The binder covered a surface of a DUF2790 domain-containing protein from Oceanospirillaceae where a helix and its adjoining loop meet several strands, forming an aromatic patch bordered by lysines and arginines. All structures and binding effects described here were computed, not measured.

Target sequence: MSRLSYVLKYLTVIGILGFYGIAASAECRDFDAIAAANAKAASYFKDGEVFHPAVVQKVHNTSGRKEIASYIKTGEKRYSIFTLVDAECKVKFRKRTRQGD

Starting minibinder, 68 residues: GVVFEESAGLTRREAEYFRRLLIERLGMSEEVASEFVRDVPSDDDGNPLPDTEANRRRNVRFLRDFIQ

Backbone model:
């Protein structure tokens, strides 16, 4: 069984407040993280539209943060927008540097 | 002068220049554009890059390419 399911089992005896705290800090699930990332990325452009499904590129083991690539078009231009989504589904745009710099 | 929190790797002039371009060319709102120029670039682990001249130049190059 997953560690989250195990923890929920034990915390049921103690109280509901522990349940809410654990759920709030455990993970932003991929479906929710992708939705948040696409919404943030599209907001960078007046008429931004998603034109390709987003990709979860990396999940950071310690923090649980997820790197997501969103694909946004505005008019004739197309952008790859890279964001970092935390366990609370809060989105931060990543200004990626050149690899190896 | 004192350049605090411009540690996002941009000088005041660079930040104002790119904020204007983001609004004019991409249609960002003032609020979004201001946040965008203040954002600190991150490494592959999601940590903010150090405040160095080399990282400022990388941020400037990113912004030019992003807006282009």
């Amino acid at each position: 069984m997953s560690r989250l399911s195990y923890v929920l089992k034990y915390l049921t005896v103690i109280g509901i407040l522990g349940f809410y705290g654990i759920a709030a800090s455990a993970e932003c699930r991929d479906f929710d993280a992708i939705a948040a990332a696409n919404a943030k990325a599209a907001s960078y452009f007046k008429d931004g539209e998603v034109f390709h499904p987003a990709v979860v590129q990396k999940v950071h083991n310690t923090s649980g943060r997820k790197e997501i690539a969103s694909y946004i078009k505005t008019g004739e231009k197309r952008y790859s927008i890279f964001t970092l989504v935390d366990a609370e589904c809060k989105v931060k745009f990543r200004k990626r540097t050149r690899q190896g710099d | 002068g004192v350049v605090f929190e411009e540690s996002a790797g941009l000088t005041r002039r660079e930040a104002e220049y790119f904020r204007r371009l983001l609004i004019e060319r991409l249609g960002m709102s003032e609020e979004v554009a201001s946040e965008f120029v203040r954002d600190v670039p991150s490494d592959d682990d999601g940590n903010p890059l150090p405040d160095t001249e080399a990282n400022r130049r990388r941020n400037v190059r990113f912004l030019r390419d992003f807006i282009q």

Initially, binder L26, M28, V32, F36, F62 and F66 lay across target Y44, F45 and F93, while binder E35 formed a salt bridge with target K40. Mutations always refer to the binder.

## Variant 1

L26R+D39Y+P41K+F62D was predicted to weaken binding greatly, and no reliable pose emerged. Binder L26 had rested on target F45, and binder F62 on target F93 and K95. Charging these nonpolar contacts may have been costly, though the other two mutations could share the blame.

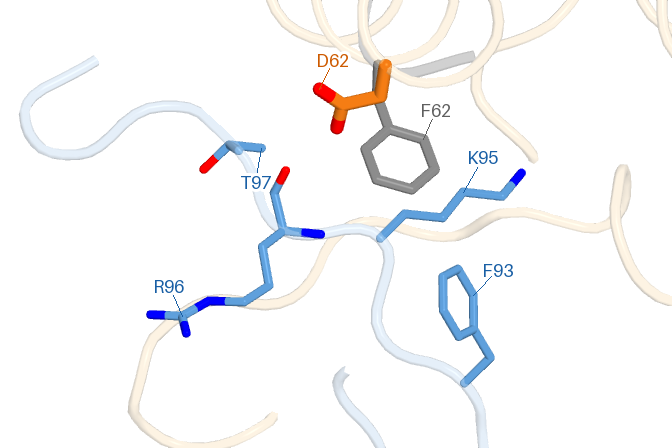
F62D overlaid on the earlier pose near target F93 and K95, with the old side chain gray, the new one orange and target residues blue. In every panel, a dashed line is a polar contact in that particular model; the description keeps to bonds found in a majority of the models.

## Variant 2

S7V+A8G+D51N+F62M was expected to be a stronger binder and became the current lead. The three loop positions had no lasting target contact. In helix 3, the flexible methionine kept the contact with target F93 but not K95. The pose shifted, bringing binder F66 against target Y44 and R96, so no single mutation could be credited.

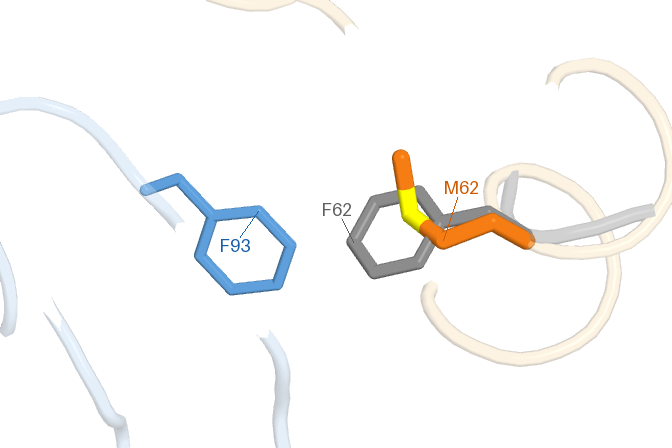
F62M beside target F93, with the old binder superimposed on the new pose.

## Variant 3

V40D+F66V was predicted to weaken binding sharply and could not be placed with confidence. Binder F66 had contacted target Y44, F93 and R96, a span probably too wide for valine. V40D also put a charge in helix 2, where valine had only grazed target K92.

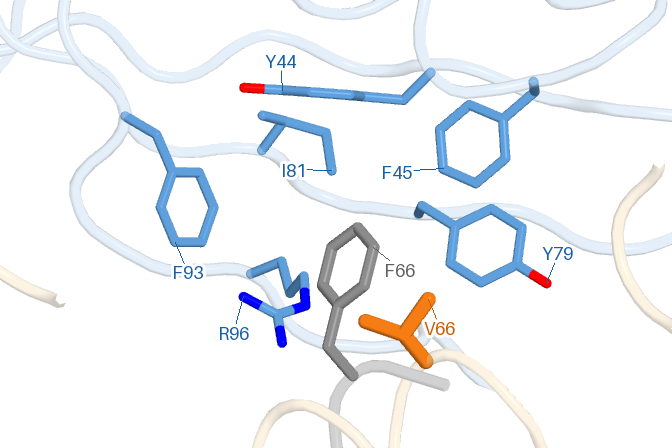
F66V among target Y44, F45, I81, F93 and R96.

## Variant 4

P41L alone was predicted to strengthen binding greatly and was carried forward. Neither residue held a steady target contact, but neighbouring binder D39 and V40 now settled against target F93, with D39 also hydrogen-bonding to its backbone. Proline lacks a backbone NH and strains helices, so removing it may have let this end of helix 2 fit better.

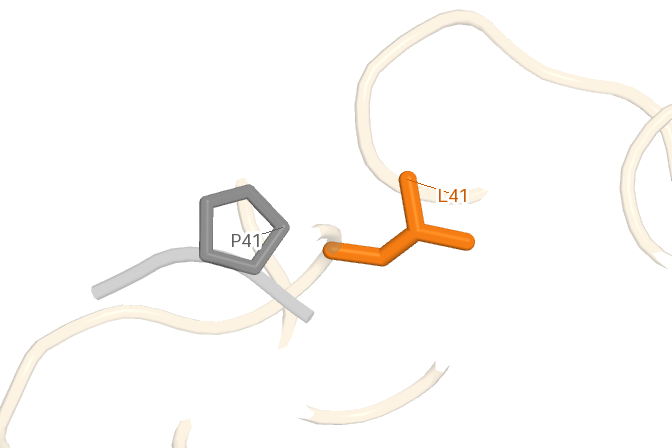
P41L, with no target residue near enough to show.

## Variant 5

L26M+S42T+D44P+M62F was expected to be a weaker binder than the current lead. Methionine preserved the contacts at position 26, and the restored phenylalanine still met target F93. However, binder position 44 lost its packing against target L84, and binder F66 drew away from target Y44 and I81. Either loss might have contributed.

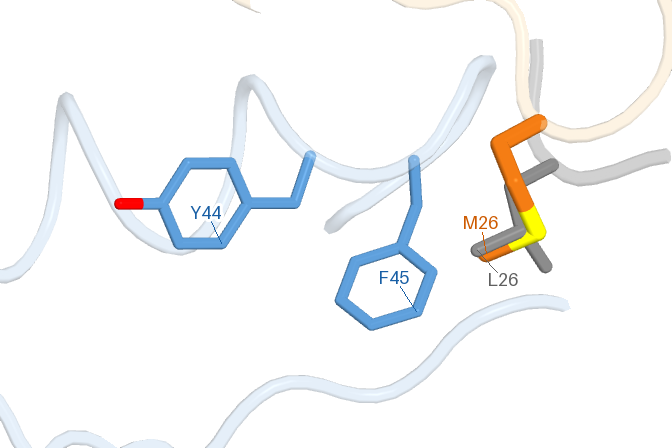
L26M next to target Y44 and F45.

## Variant 6

E30D left predicted binding essentially unchanged and was not kept. This helix 2 position had no persistent target contact with either side chain, and the shorter aspartate preserved the charge.

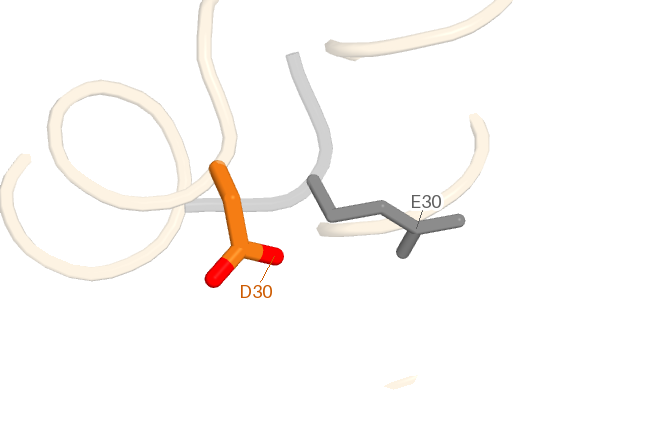
E30D, with no target residue within drawing range.

## Variant 7

A15Q+S42T was predicted to strengthen binding and became the current lead. In the loop after helix 2, threonine retained the backbone hydrogen bond to target K92 and added another hydrogen bond to it. Its branched side chain may have oriented the hydroxyl better. Position 15 in helix 1 stayed off the interface, but its contribution was not separated, and S42T had also appeared in the unsuccessful variant 5.

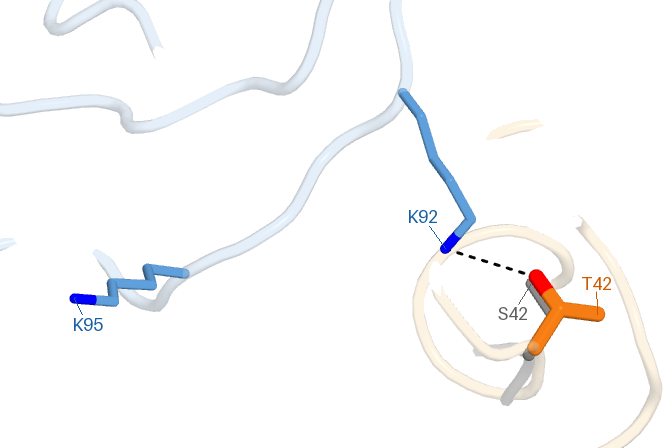
S42T near target K92 and K95.

## Variant 8

With M28V+V32L+F66M+Q68H, the design was expected to be a much weaker binder. Positions 28 and 32 still touched target Y44. Binder F66, however, had bridged target Y44, F45, I81 and F93, and of these methionine reached only F93. The backbone hydrogen bond between binder L26 and target K46 also disappeared. A broad ring seemed to suit this patch better than a slender chain, although F66M was not tested alone.

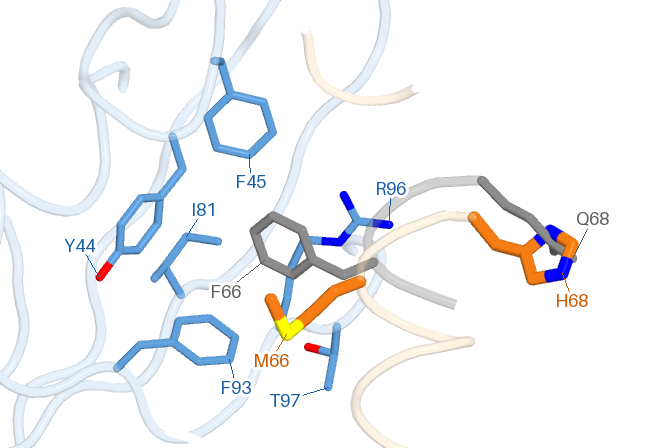
F66M and Q68H with target Y44, F45, I81, F93 and R96.

## Variant 9

L26F+E35K was predicted to weaken binding severely, leaving no trustworthy pose. E35K replaced the salt-bridge partner of target K40 with a like charge, while phenylalanine may have crowded the space beside target F45. The two effects could not be disentangled.

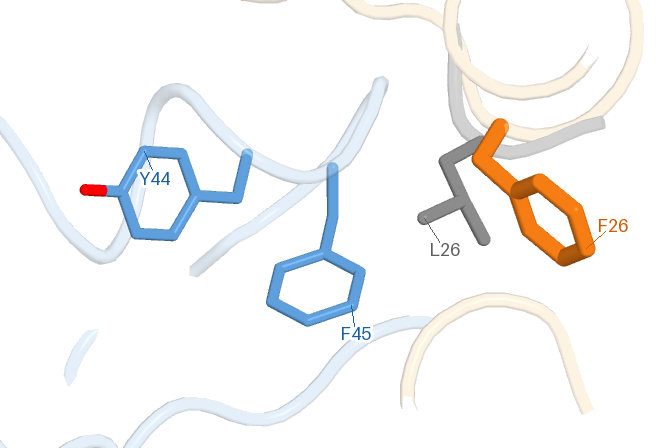
L26F superimposed on the earlier pose, beside target Y44 and F45.

## Variant 10

L26W+V32T+T42L+D43Q was expected to be a far weaker binder. Tryptophan reached target Y79 as well as F45, but leucine had no hydroxyl to offer target K92, and position 32 lost touch with target S43. Binder D39 also lost its hydrogen bonds to target K92 and F93. The added aromatic contact apparently did not make up for these losses.

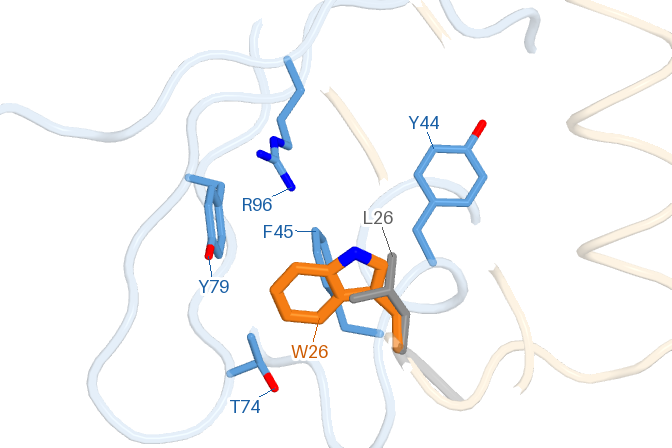
L26W among target Y44, F45 and Y79.

## Variant 11

D39E was predicted to weaken binding. Glutamate kept the hydrogen bonds and gained a salt bridge with target K40, but no longer lay against target F93. Elsewhere, binder D43 lost its bond to target K92, and binder F66 its contact with target F45. One extra methylene seemed to disturb the fit more than the new charge pair helped.

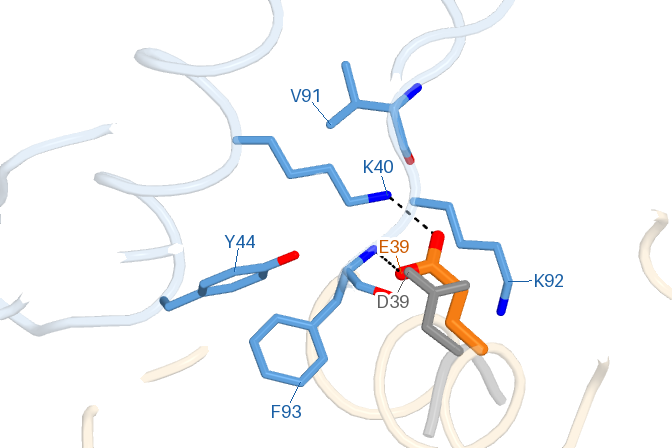
D39E with target K40, Y44, K92 and F93.

## Variant 12

T42W made little difference to predicted binding, and the current lead kept threonine. The backbone hydrogen bond from position 42 to target K92 survived, while the side-chain bond and that from binder D43 were lost. A new salt bridge from binder D44 to the same lysine may have compensated.

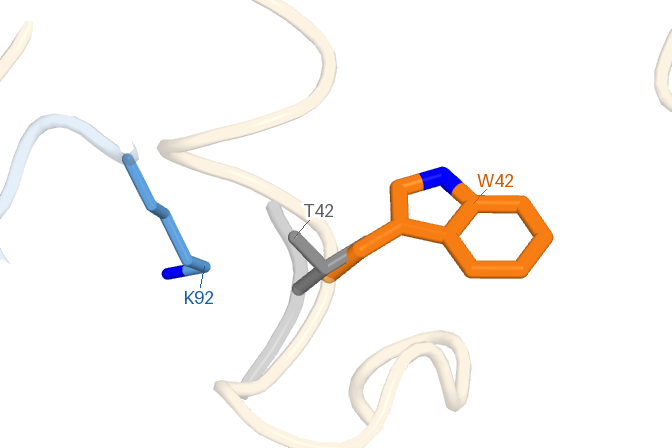
T42W beside target K92.

## Variant 13

A weaker binder was expected from L26V+R61K+F66D+Q68S. Valine maintained the contacts at position 26, and positions 61 and 68 had little or no target contact. Aspartate at 66 gave up target Y44, F45, I81 and F93 for a hydrogen bond to target Y79 and salt bridges with R96 and R98. These exposed polar contacts probably repaid only part of the lost hydrophobic packing.

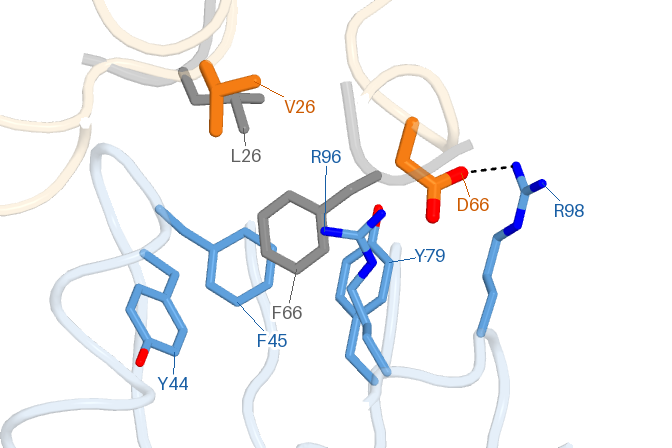
F66D and L26V near target Y44, F45, Y79, R96 and R98, with the old binder overlaid on the new pose.

## Variant 14

G27D+D39W+T42Q+F66W was predicted to weaken binding drastically, and its placement was uncertain. Tryptophan may have been too bulky at 39 or 66, both of which had fitted against target F93. Replacing the loop glycine could also have strained the backbone near target K46.

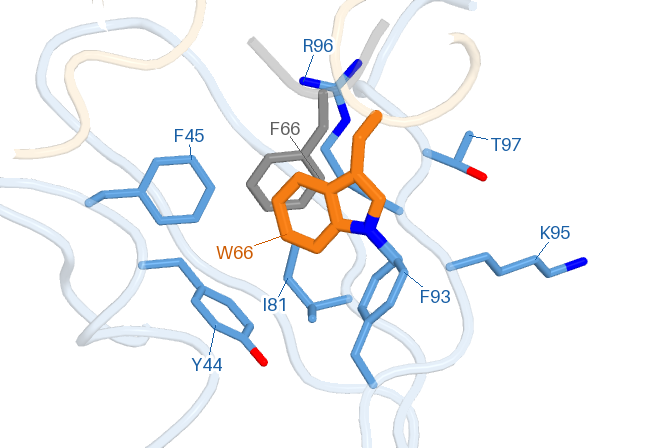
F66W with target Y44, F45, I81 and F93.

## Variant 15

D39I by itself was expected to give a much weaker binder and yielded no dependable pose. Aspartate had nestled against target K92 and F93 and hydrogen-bonded to the F93 backbone. Isoleucine's branched, nonpolar side chain cannot make that bond, which may explain why it fared worse than glutamate.

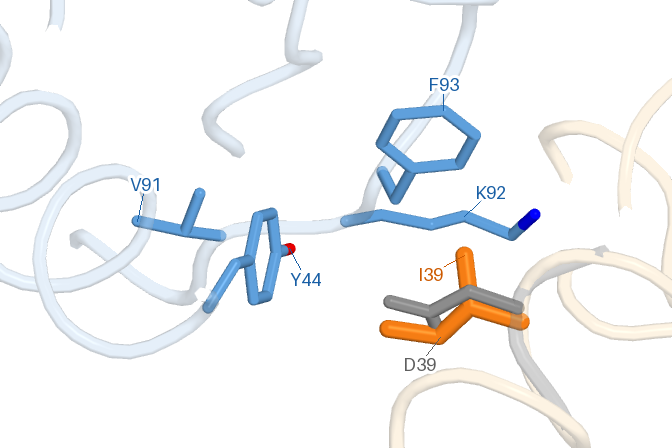
D39I overlaid on the earlier pose, near target Y44, V91, K92 and F93.

## Variant 16

D45M was predicted to leave binding about the same and was not adopted. This loop position traded a salt bridge with target R65 for packing against it. Arginine offers both a charged tip and a hydrocarbon stem, and the two contacts were apparently of similar worth.

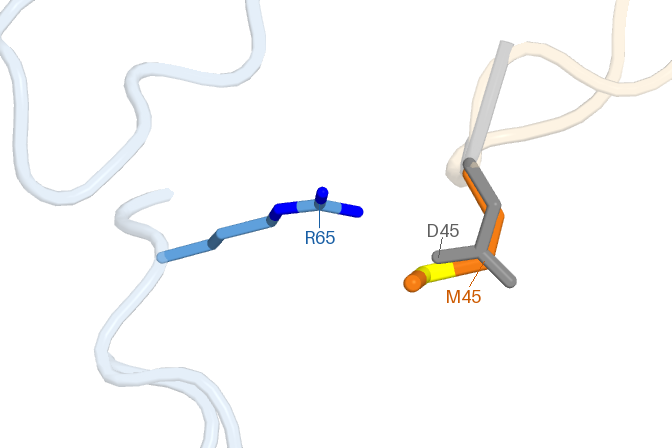
D45M beside target R65.

## The final design and what the target favored

The best design was variant 7, expected to be a far stronger binder than the start. It had accumulated S7V+A8G+D51N+F62M, then P41L, then A15Q+S42T.

Final sequence: GVVFEEVGGLTRREQEYFRRLLIERLGMSEEVASEFVRDVLTDDDGNPLPNTEANRRRNVRMLRDFIQ

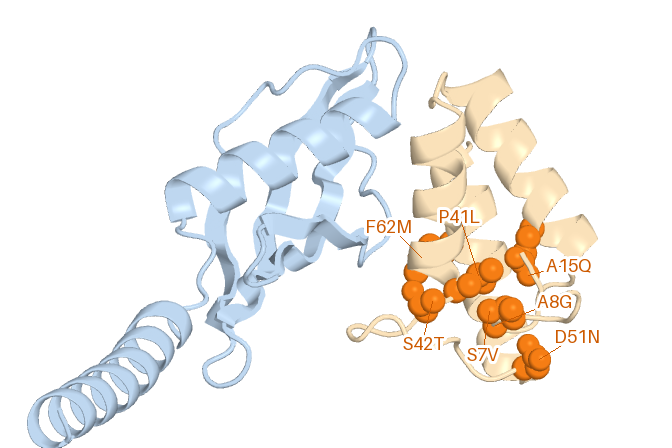
The final complex, with the target pale blue, the binder pale orange and side chains that differ from the start as orange spheres.

The predictions favored a nonpolar cover over the target's aromatic patch. Binder F66 spanned target Y44, F45, I81 and F93, supported by binder L26, M28, V32, F36, V40 and M62. Every variant that replaced F66 or L26 was predicted to bind more weakly, though each carried other mutations too.

Beside that patch, the predictions favored a short acidic side chain at binder position 39, bonded to the backbone of target F93, and leucine rather than proline at 41. Single mutations supported both choices. Less direct evidence supported binder E35 opposite target K40 and binder T42 beside target K92, although 42 also accepted tryptophan. Positions 30 and 45 each tolerated the one substitution tried.

The changes to avoid, by these predictions, were a proline at the end of helix 2, a longer or nonpolar side chain at 39 and, more tentatively, a positive charge facing target K40, or charges and changes of size at binder positions 26 and 66.